# Substitutions in a nanobody against a streptococcal minor capsid protein

The target is the minor capsid protein from Streptococcus: MIDKRMLVDTAIIKKRIGIDEWGKETFGGDLYIDPCRFDESTSHVQSQKSGKSKNRTDQFAGVLYIDTDYCNFEIDRSYIDGKLIVDNQEYIIVKIIPNRHPISKRILTYEIEVI

The starting nanobody, numbered sequentially along its chain, is: EVQLVESGGGVVQPGGSLRLSCAASGFLFRNQPLYWYRQAAGIERELIASIGYNDILKYVDSVKGRFTISRDNSENTMYLQMNSLRAEDTGLYYCAKLLSGVIVDVDNPPLEFLVWGQGTLVTVSS

Co-folded model of the target and the binder:
């Protein structure tokens, strides 16, 4: 669970459902999430590259944090390559990390990495 | 807790003007998709105007050029300026916002996926 004082953003997520005859991607309906938290990376990867970790992660534009108290819809791997819209900017979803309760296995939060 | 409170309704003659307000609290107002609906007697609520998450304004054809939607993020208030009012504009006017965690067409959401205010009555009569 995320402290709700940290949830200061609103986001829309769209699933990529296909490619039209002109090669343009098409997207499904708008998954609306309010509130949530989006941390835009200006140097997150650089701070994570401390001398203790040799496996540097790819540079991402940011991470969306969703508390499932505000999103009962299950976001699965089919949302990879989907679109995130936040702060009037569009991003591509590249990774979805569900964080589960260790006993009940209920998903408590999502971390969604975007480029 | 989400609250939407409409005000500014009243009785006006045809050709007159009214400005409706929607005071909002309990959610992040900035960049929200927000909506004005109206409901005439015996009819379902109809979407008449919206302001999108990117501030794109949309209107139904019957109100284009007469109604203007706007918002003031510093006051957490959305407005509907209604000019050149007609008898067919009579009805209850509602502001609305989306429920979180739903998949919708943000430009035309199903009514069941909206959070509603109490409504404000507009009567246009001679």
């Amino acid at each position: 669970m995320i402290d709700k004082r940290m949830l200061v953003d609103t986001a829309i997520i769209k699933k990529r459902i296909g490619i039209d005859e002109w090669g343009k991607e098409t997207f499904g309906g708008d998954l609306y999430i309010d509130p949530c938290r989006f941390d835009e990376s200006t140097s997150h990867v650089q701070s994570q590259k401390s001398g203790k970790s040799k496996n540097r992660t790819d540079q991402f534009a940011g991470v969306l944090y969703i508390d499932t108290d505000y999103c009962n819809f299950e976001i699965d791997r089919s949302y990879i390559d989907g679109k995130l819209i936040v702060d009037n900017q569009e991003y591509i979803i590249v990774k979805i990390i569900p964080n589960r309760h260790p006993i009940s296995k209920r998903i408590l939060t999502y971390e969604i990495e975007v480029i | 807790e989400v609250q939407l409170v409409e005000s500014g309704g009243g009785v006006v003659q045809p050709g007159g003007s009214l400005r409706l307000s929607c005071a909002a609290s309990g959610f992040l107002f900035r960049n929200q998709p927000l909506y004005w609906y109206r409901q005439a007697a015996g009819i379902e609520r109809e979407l008449i105007a919206s302001i999108g998450y990117n501030d794109i304004l949309k209107y139904v054809d019957s109100v284009k050029g007469r109604f203007t939607i706007s918002r003031d993020n510093s006051e957490n208030t959305m407005y509907l300026q209604m000019n050149s009012l007609r008898a067919e504009d009579t009805g209850l006017y509602y502001c609305a916002k989306l429920l979180s965690g739903v998949i919708v067409d943000v430009d035309n959401p199903p009514l069941e996926f909206l959070v509603w205010g109490q409504g404000t009555l507009v009567t246009v009569s001679s």

Every structure and binding outcome described here is a computational prediction rather than a measurement.

## P33F, L99Y and G101W

All three replaced binder residues meet target Y32: P33 in CDR1 rests against it, while in CDR3 L99 grazes it and G101 forms a backbone-to-backbone hydrogen bond. This form of the binder is predicted to grip the target far less tightly. No reliable complex emerges, possibly because the aromatic side chains crowd Y32, and the starting design remains the parent sequence.

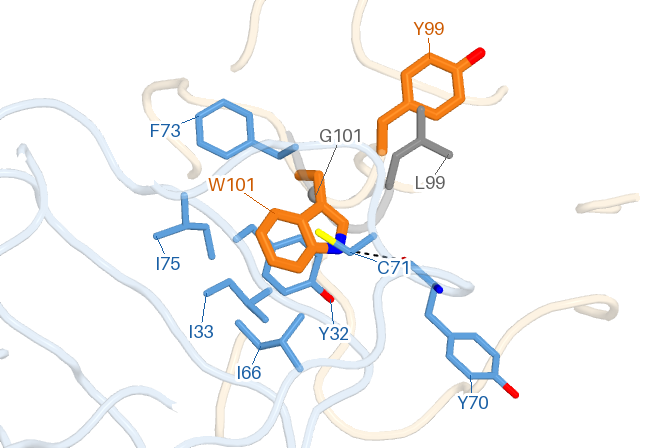
G101W and L99Y are shown near target Y32, Y70 and F73, with old side chains gray, new ones orange and target residues blue. In every panel, a dashed line is a polar contact in that particular model; a bond that most other predictions lack is treated as absent in the text.

## G101Y, I103L and V104A

In CDR3, G101 and V104 pair with the backbone of target Y32 and D30, respectively, and I103 lies against target G29, L31 and F73. These substitutions make for a far worse predicted binder and are discarded. The binding mode is unresolved, but tyrosine may obstruct the close backbone approach that glycine allows.

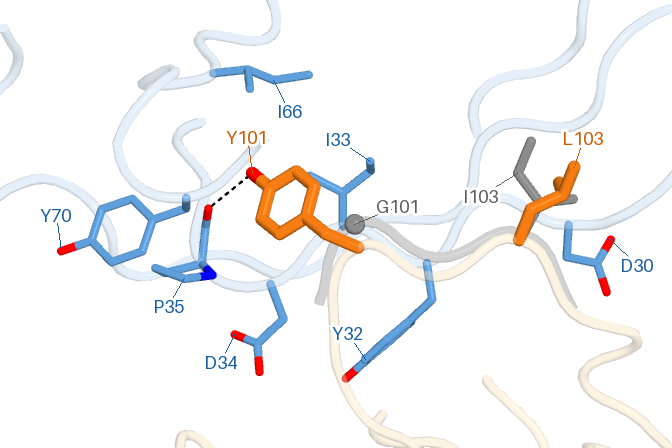
G101Y and I103L appear with target D30, Y32 and Y70.

## Q32M, D105Y and V106M

Binder Q32 in CDR1 hydrogen-bonds to target T10, Y32 and D34. In CDR3, D105 sits near the like-charged target D30, which V106 touches and bonds through its backbone. In the prediction, the substitutions hurt binding severely, and they are dropped. The complex is uncertain, although losing glutamine's polar amide could outweigh any relief of charge repulsion.

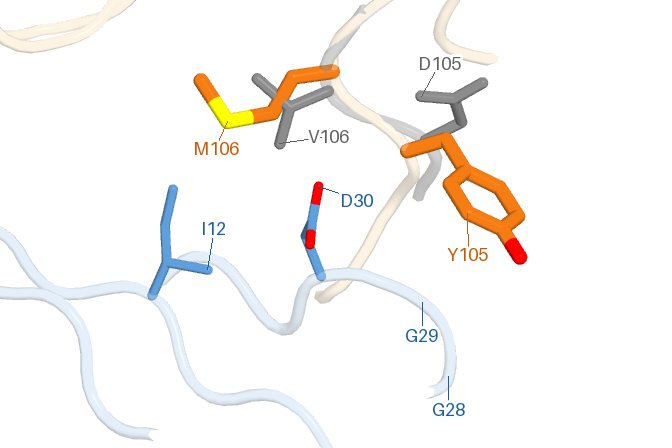
V106M and D105Y are overlaid on the parent's pose beside target I12, G29 and D30.

## L98D and L99R

The CDR3 residue L98 leans on target Y32, which L99 only brushes. The model suggests that the substitutions leave affinity far lower than before, so the parent sequence stands. No dependable pose is found; charged side chains plausibly cover an aromatic ring less well than leucine does.

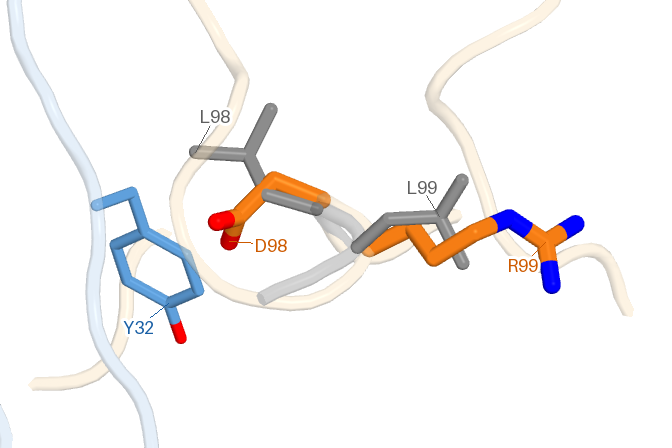
L98D and L99R are overlaid on the parent's pose beside target Y32.

## F29S, N54D and I103L

Binder F29 in CDR1 has no stable target contact, N54 in CDR2 touches target N88, and I103 meets target G29, L31 and F73. Carrying these substitutions, the binder is predicted to bind better than the parent sequence, which it replaces.

S29 hydrogen-bonds to target T10, D34 and the D9 backbone, L103 additionally reaches target D30, and D54 only skims N88. Binder F27 now meets target V8, while L28 loses its contacts and Q32 its bond to target T10. A small hydroxyl probably suits this polar patch, although no substitution can be credited separately.

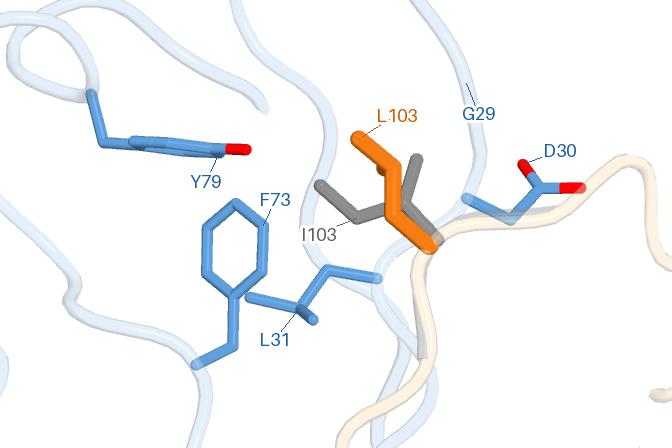
I103L is shown among target G29, D30, L31 and F73.

## F27D and N31Q

In CDR1, F27 rests on target V8, and N31 lightly touches target D87 and N88. This form is predicted to grip the target less tightly and is set aside. D27 makes no lasting contact, Q31 merely grazes target T10 and N88, and binder S29 loses its bond to target D34. Losing that bond and the hydrophobic contact may explain the decline.

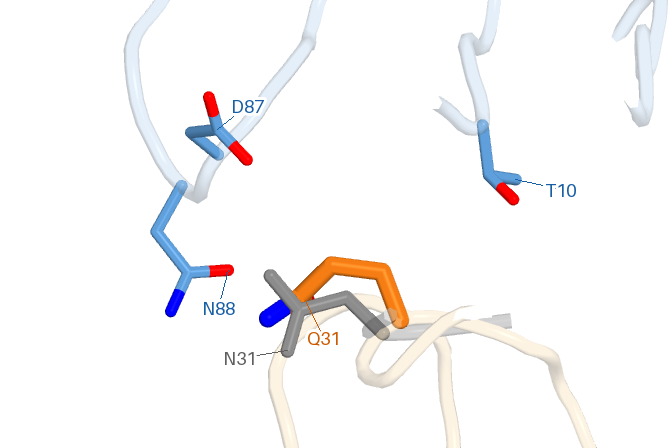
N31Q appears with target T10, D87 and N88.

## Y53V and G101R

Y53 in CDR2 covers target I12 and I85, while binder G101 pairs with the backbone of target Y32. The substitutions make for a much poorer binder in the model and are not kept. The nanobody cannot be placed reliably; valine may be too short to reach the isoleucines, and arginine too bulky to replace glycine.

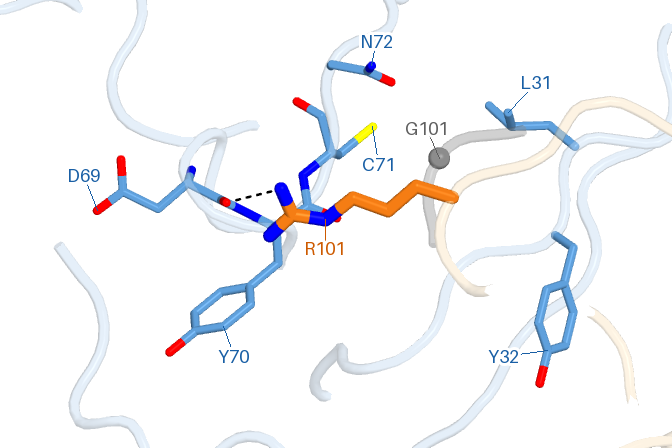
G101R is shown near target Y32, Y70 and N72.

## L103I and V106I

Binder L103 contacts target G29, D30, L31 and F73, and V106 touches D30 and bonds to it through its own backbone. The substitutions hurt computed binding, leaving the parent sequence unchanged. I103 meets the same residues, whereas I106 gains target I12 but loses the hydrogen bond. Either that loss or a poorer fit of the restored isoleucine could be responsible.

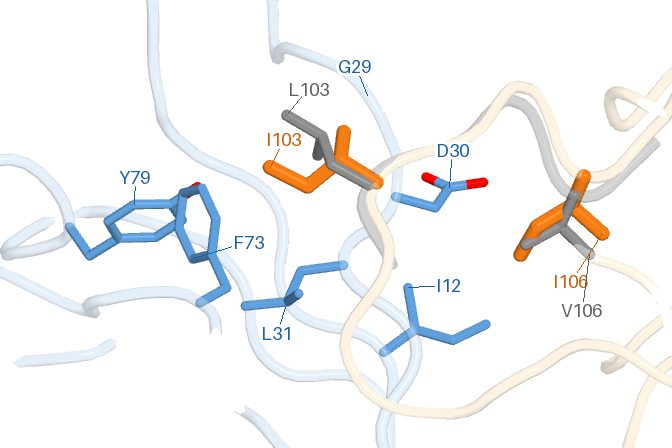
L103I and V106I appear with target I12, D30, L31 and F73.

## L98Y, G101I and V102M

These CDR3 positions converge on target Y32, L98 by side-chain contact and G101 and V102 by backbone pairing. The model puts affinity far lower than before, and the design is discarded. No credible complex forms, perhaps because β-branched isoleucine restricts a loop conformation open to glycine.

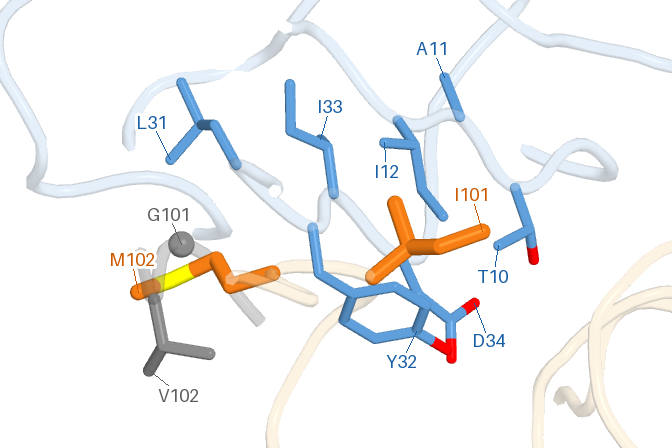
G101I and V102M are overlaid on the parent's pose near target L31, Y32 and I33.

## S29D and V104N

Binder S29 hydrogen-bonds to target D9, T10 and D34, and V104 pairs with the backbone of target D30. With these substitutions, the binder is expected to bind far worse than the parent sequence, which is retained. The new contacts are uncertain, but an aspartate between target D9 and D34 would probably be repelled.

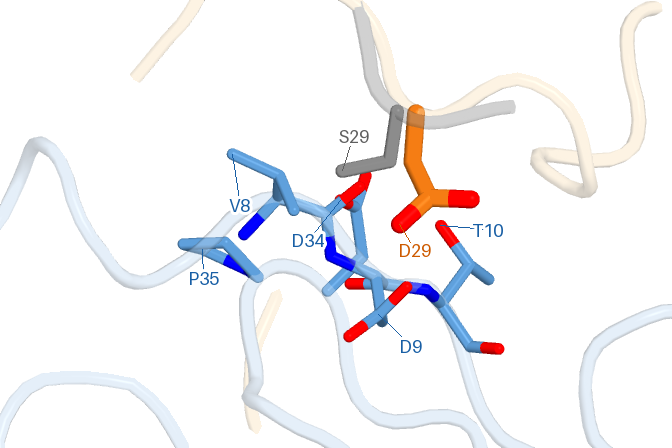
S29D is overlaid on the parent's pose beside target D9, T10 and D34.

## F27W and V106H

Binder F27 touches target V8, and V106 holds target D30 by contact and a backbone hydrogen bond. This form is predicted to grip far less tightly and is dropped.

W27 keeps the V8 contact and bonds to its backbone, H106 replaces the backbone bond to D30 with a side-chain bond, and binder D105 no longer lies near D30. These seemingly favorable contacts do not explain so large a decline, although V106I lost the same backbone bond.

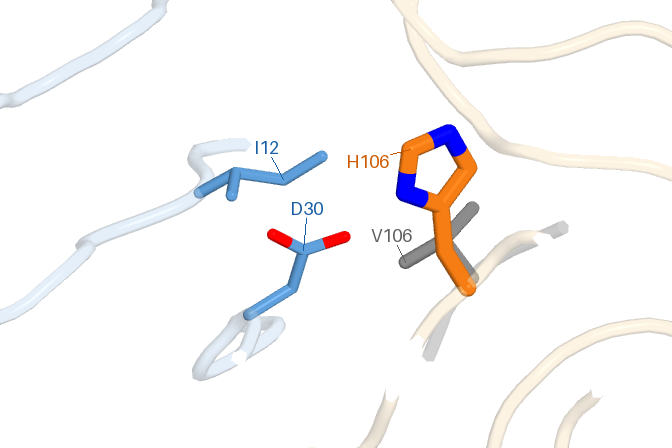
V106H is shown with target I12 and D30.

## R30Q and V104K

R30 in CDR1 brushes target V8 and T10, while binder V104 pairs with the backbone of target D30. The substitutions make for a far weaker predicted binder and are not carried forward. The pose is undetermined; valine favors extended strands, so lysine may support the pairing less well.

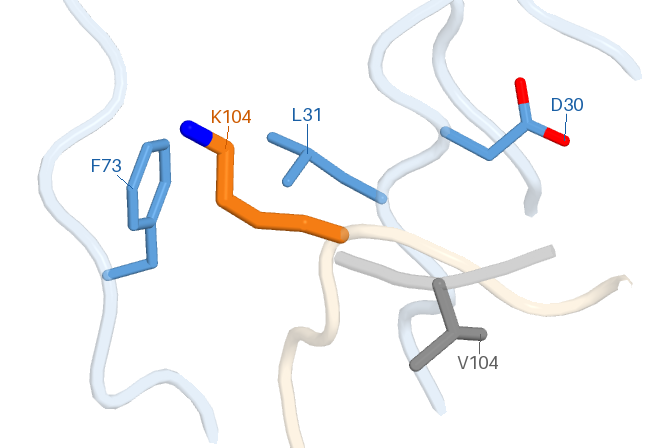
V104K appears with target D30, L31 and F73.

## Y53L, L98P and V102Y

Binder Y53 lies over target I12 and I85, while L98 touches target Y32 and V102 pairs with its backbone. The substitutions greatly hurt modelled binding, and the parent sequence stays. No trustworthy structure results, though proline could distort CDR3 and leucine lacks tyrosine's reach.

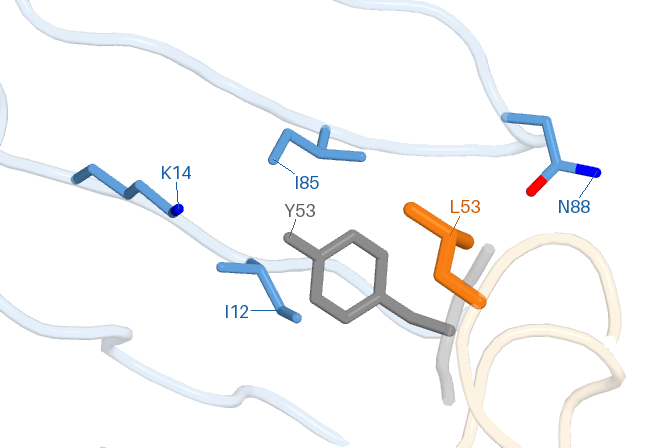
Y53L is overlaid on the parent's pose near target I12, I85 and N88.

## Q32S and V102Y

In the parent sequence, Q32 rests against target T10 and V102 pairs with the backbone of target Y32. The model suggests that the substitutions leave affinity higher than before, and this design becomes the parent sequence.

S32 hydrogen-bonds to target Y32 and D34, and Y102 exchanges the old pairing for contact and a hydrogen bond with target N72. Binder S100 gains a bond to the backbone of target Y32, and G101 to those of N72 and F73, while binder F27 and L103 release target V8 and L31, respectively. The wider polar network probably outweighs these losses, though the two substitutions cannot be separated. The preceding design also carried V102Y, which suggests that its decline involved Y53L or L98P.

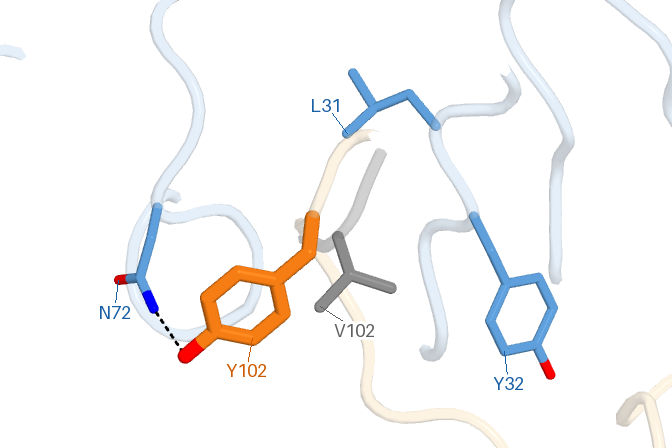
V102Y is shown with target L31, Y32 and N72.

## S100R, G101E and Y102F

Binder S100 bonds to the target backbone at Y32, D34 and Y70, G101 does so at Y32, N72 and F73, and Y102 bonds to target N72. Carrying these substitutions, the binder is predicted to bind far worse than the parent sequence and is rejected. Its placement is unreliable; long charged side chains may disrupt the network, and phenylalanine lacks tyrosine's hydroxyl.

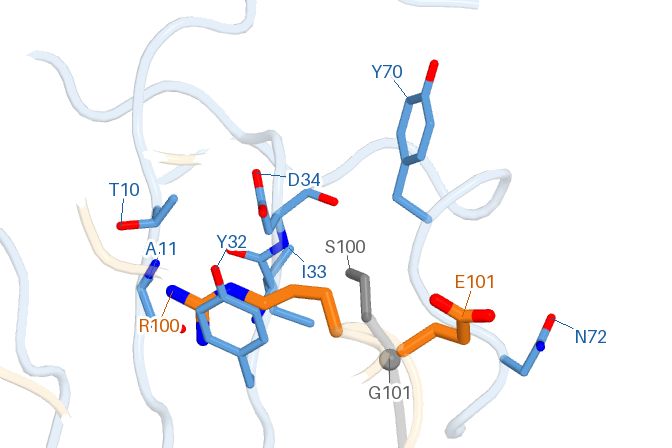
G101E and S100R are overlaid on the parent's pose near target Y32, D34, Y70 and N72.

## S100K, G101I and L103F

Binder S100 and G101 make the same bonds to the target backbone, and L103 touches target G29, D30 and F73. This form is expected to grip far less tightly and is not adopted. No convincing pose emerges, again suggesting little room for larger side chains in this part of CDR3.

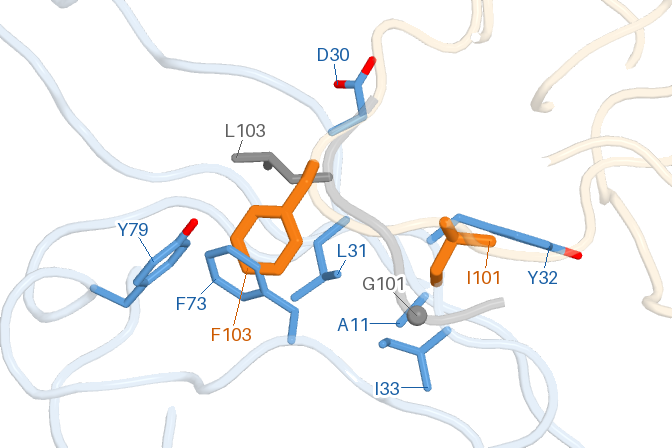
G101I and L103F are overlaid on the parent's pose near target D30, Y32 and F73.

## F29S, Q32S, N54D, V102Y and I103L together

The best design, predicted to bind far better than the starting nanobody, is: EVQLVESGGGVVQPGGSLRLSCAASGFLSRNSPLYWYRQAAGIERELIASIGYDDILKYVDSVKGRFTISRDNSENTMYLQMNSLRAEDTGLYYCAKLLSGYLVDVDNPPLEFLVWGQGTLVTVSS

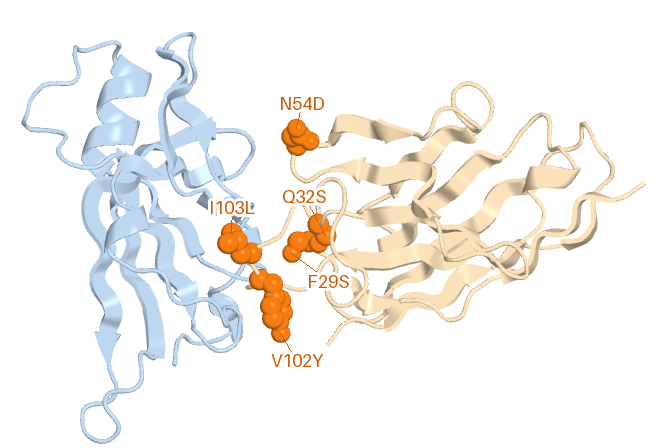
The whole complex shows the target in pale blue and the binder in pale orange, with substituted side chains as orange spheres.

In this confidently modelled interface, CDR3 follows target residues 29 to 34 and reaches the Y70 to F73 loop. The predictions favor a small hydroxyl at binder position 100 and glycine at 101 for bonding to the target backbone, with tyrosine at 102 for target N72. They also favor leucines at 98 and 103 against target Y32 and F73, and valines at 104 and 106, whose backbones hold target D30.

Around target D34, the predictions favor serines at binder positions 29 and 32, alongside a salt bridge from binder K97. Binder Y53 covers target I12 and I85 and hydrogen-bonds to target T10, while binder R30 forms a salt bridge with target D87.

The predictions disfavor bulk at binder positions 100 and 101, acidic residues at 27 and 29, charge or proline at 98, and replacement of Y53, V104 or V106. Because every design combines substitutions, these preferences remain inferences about individual positions.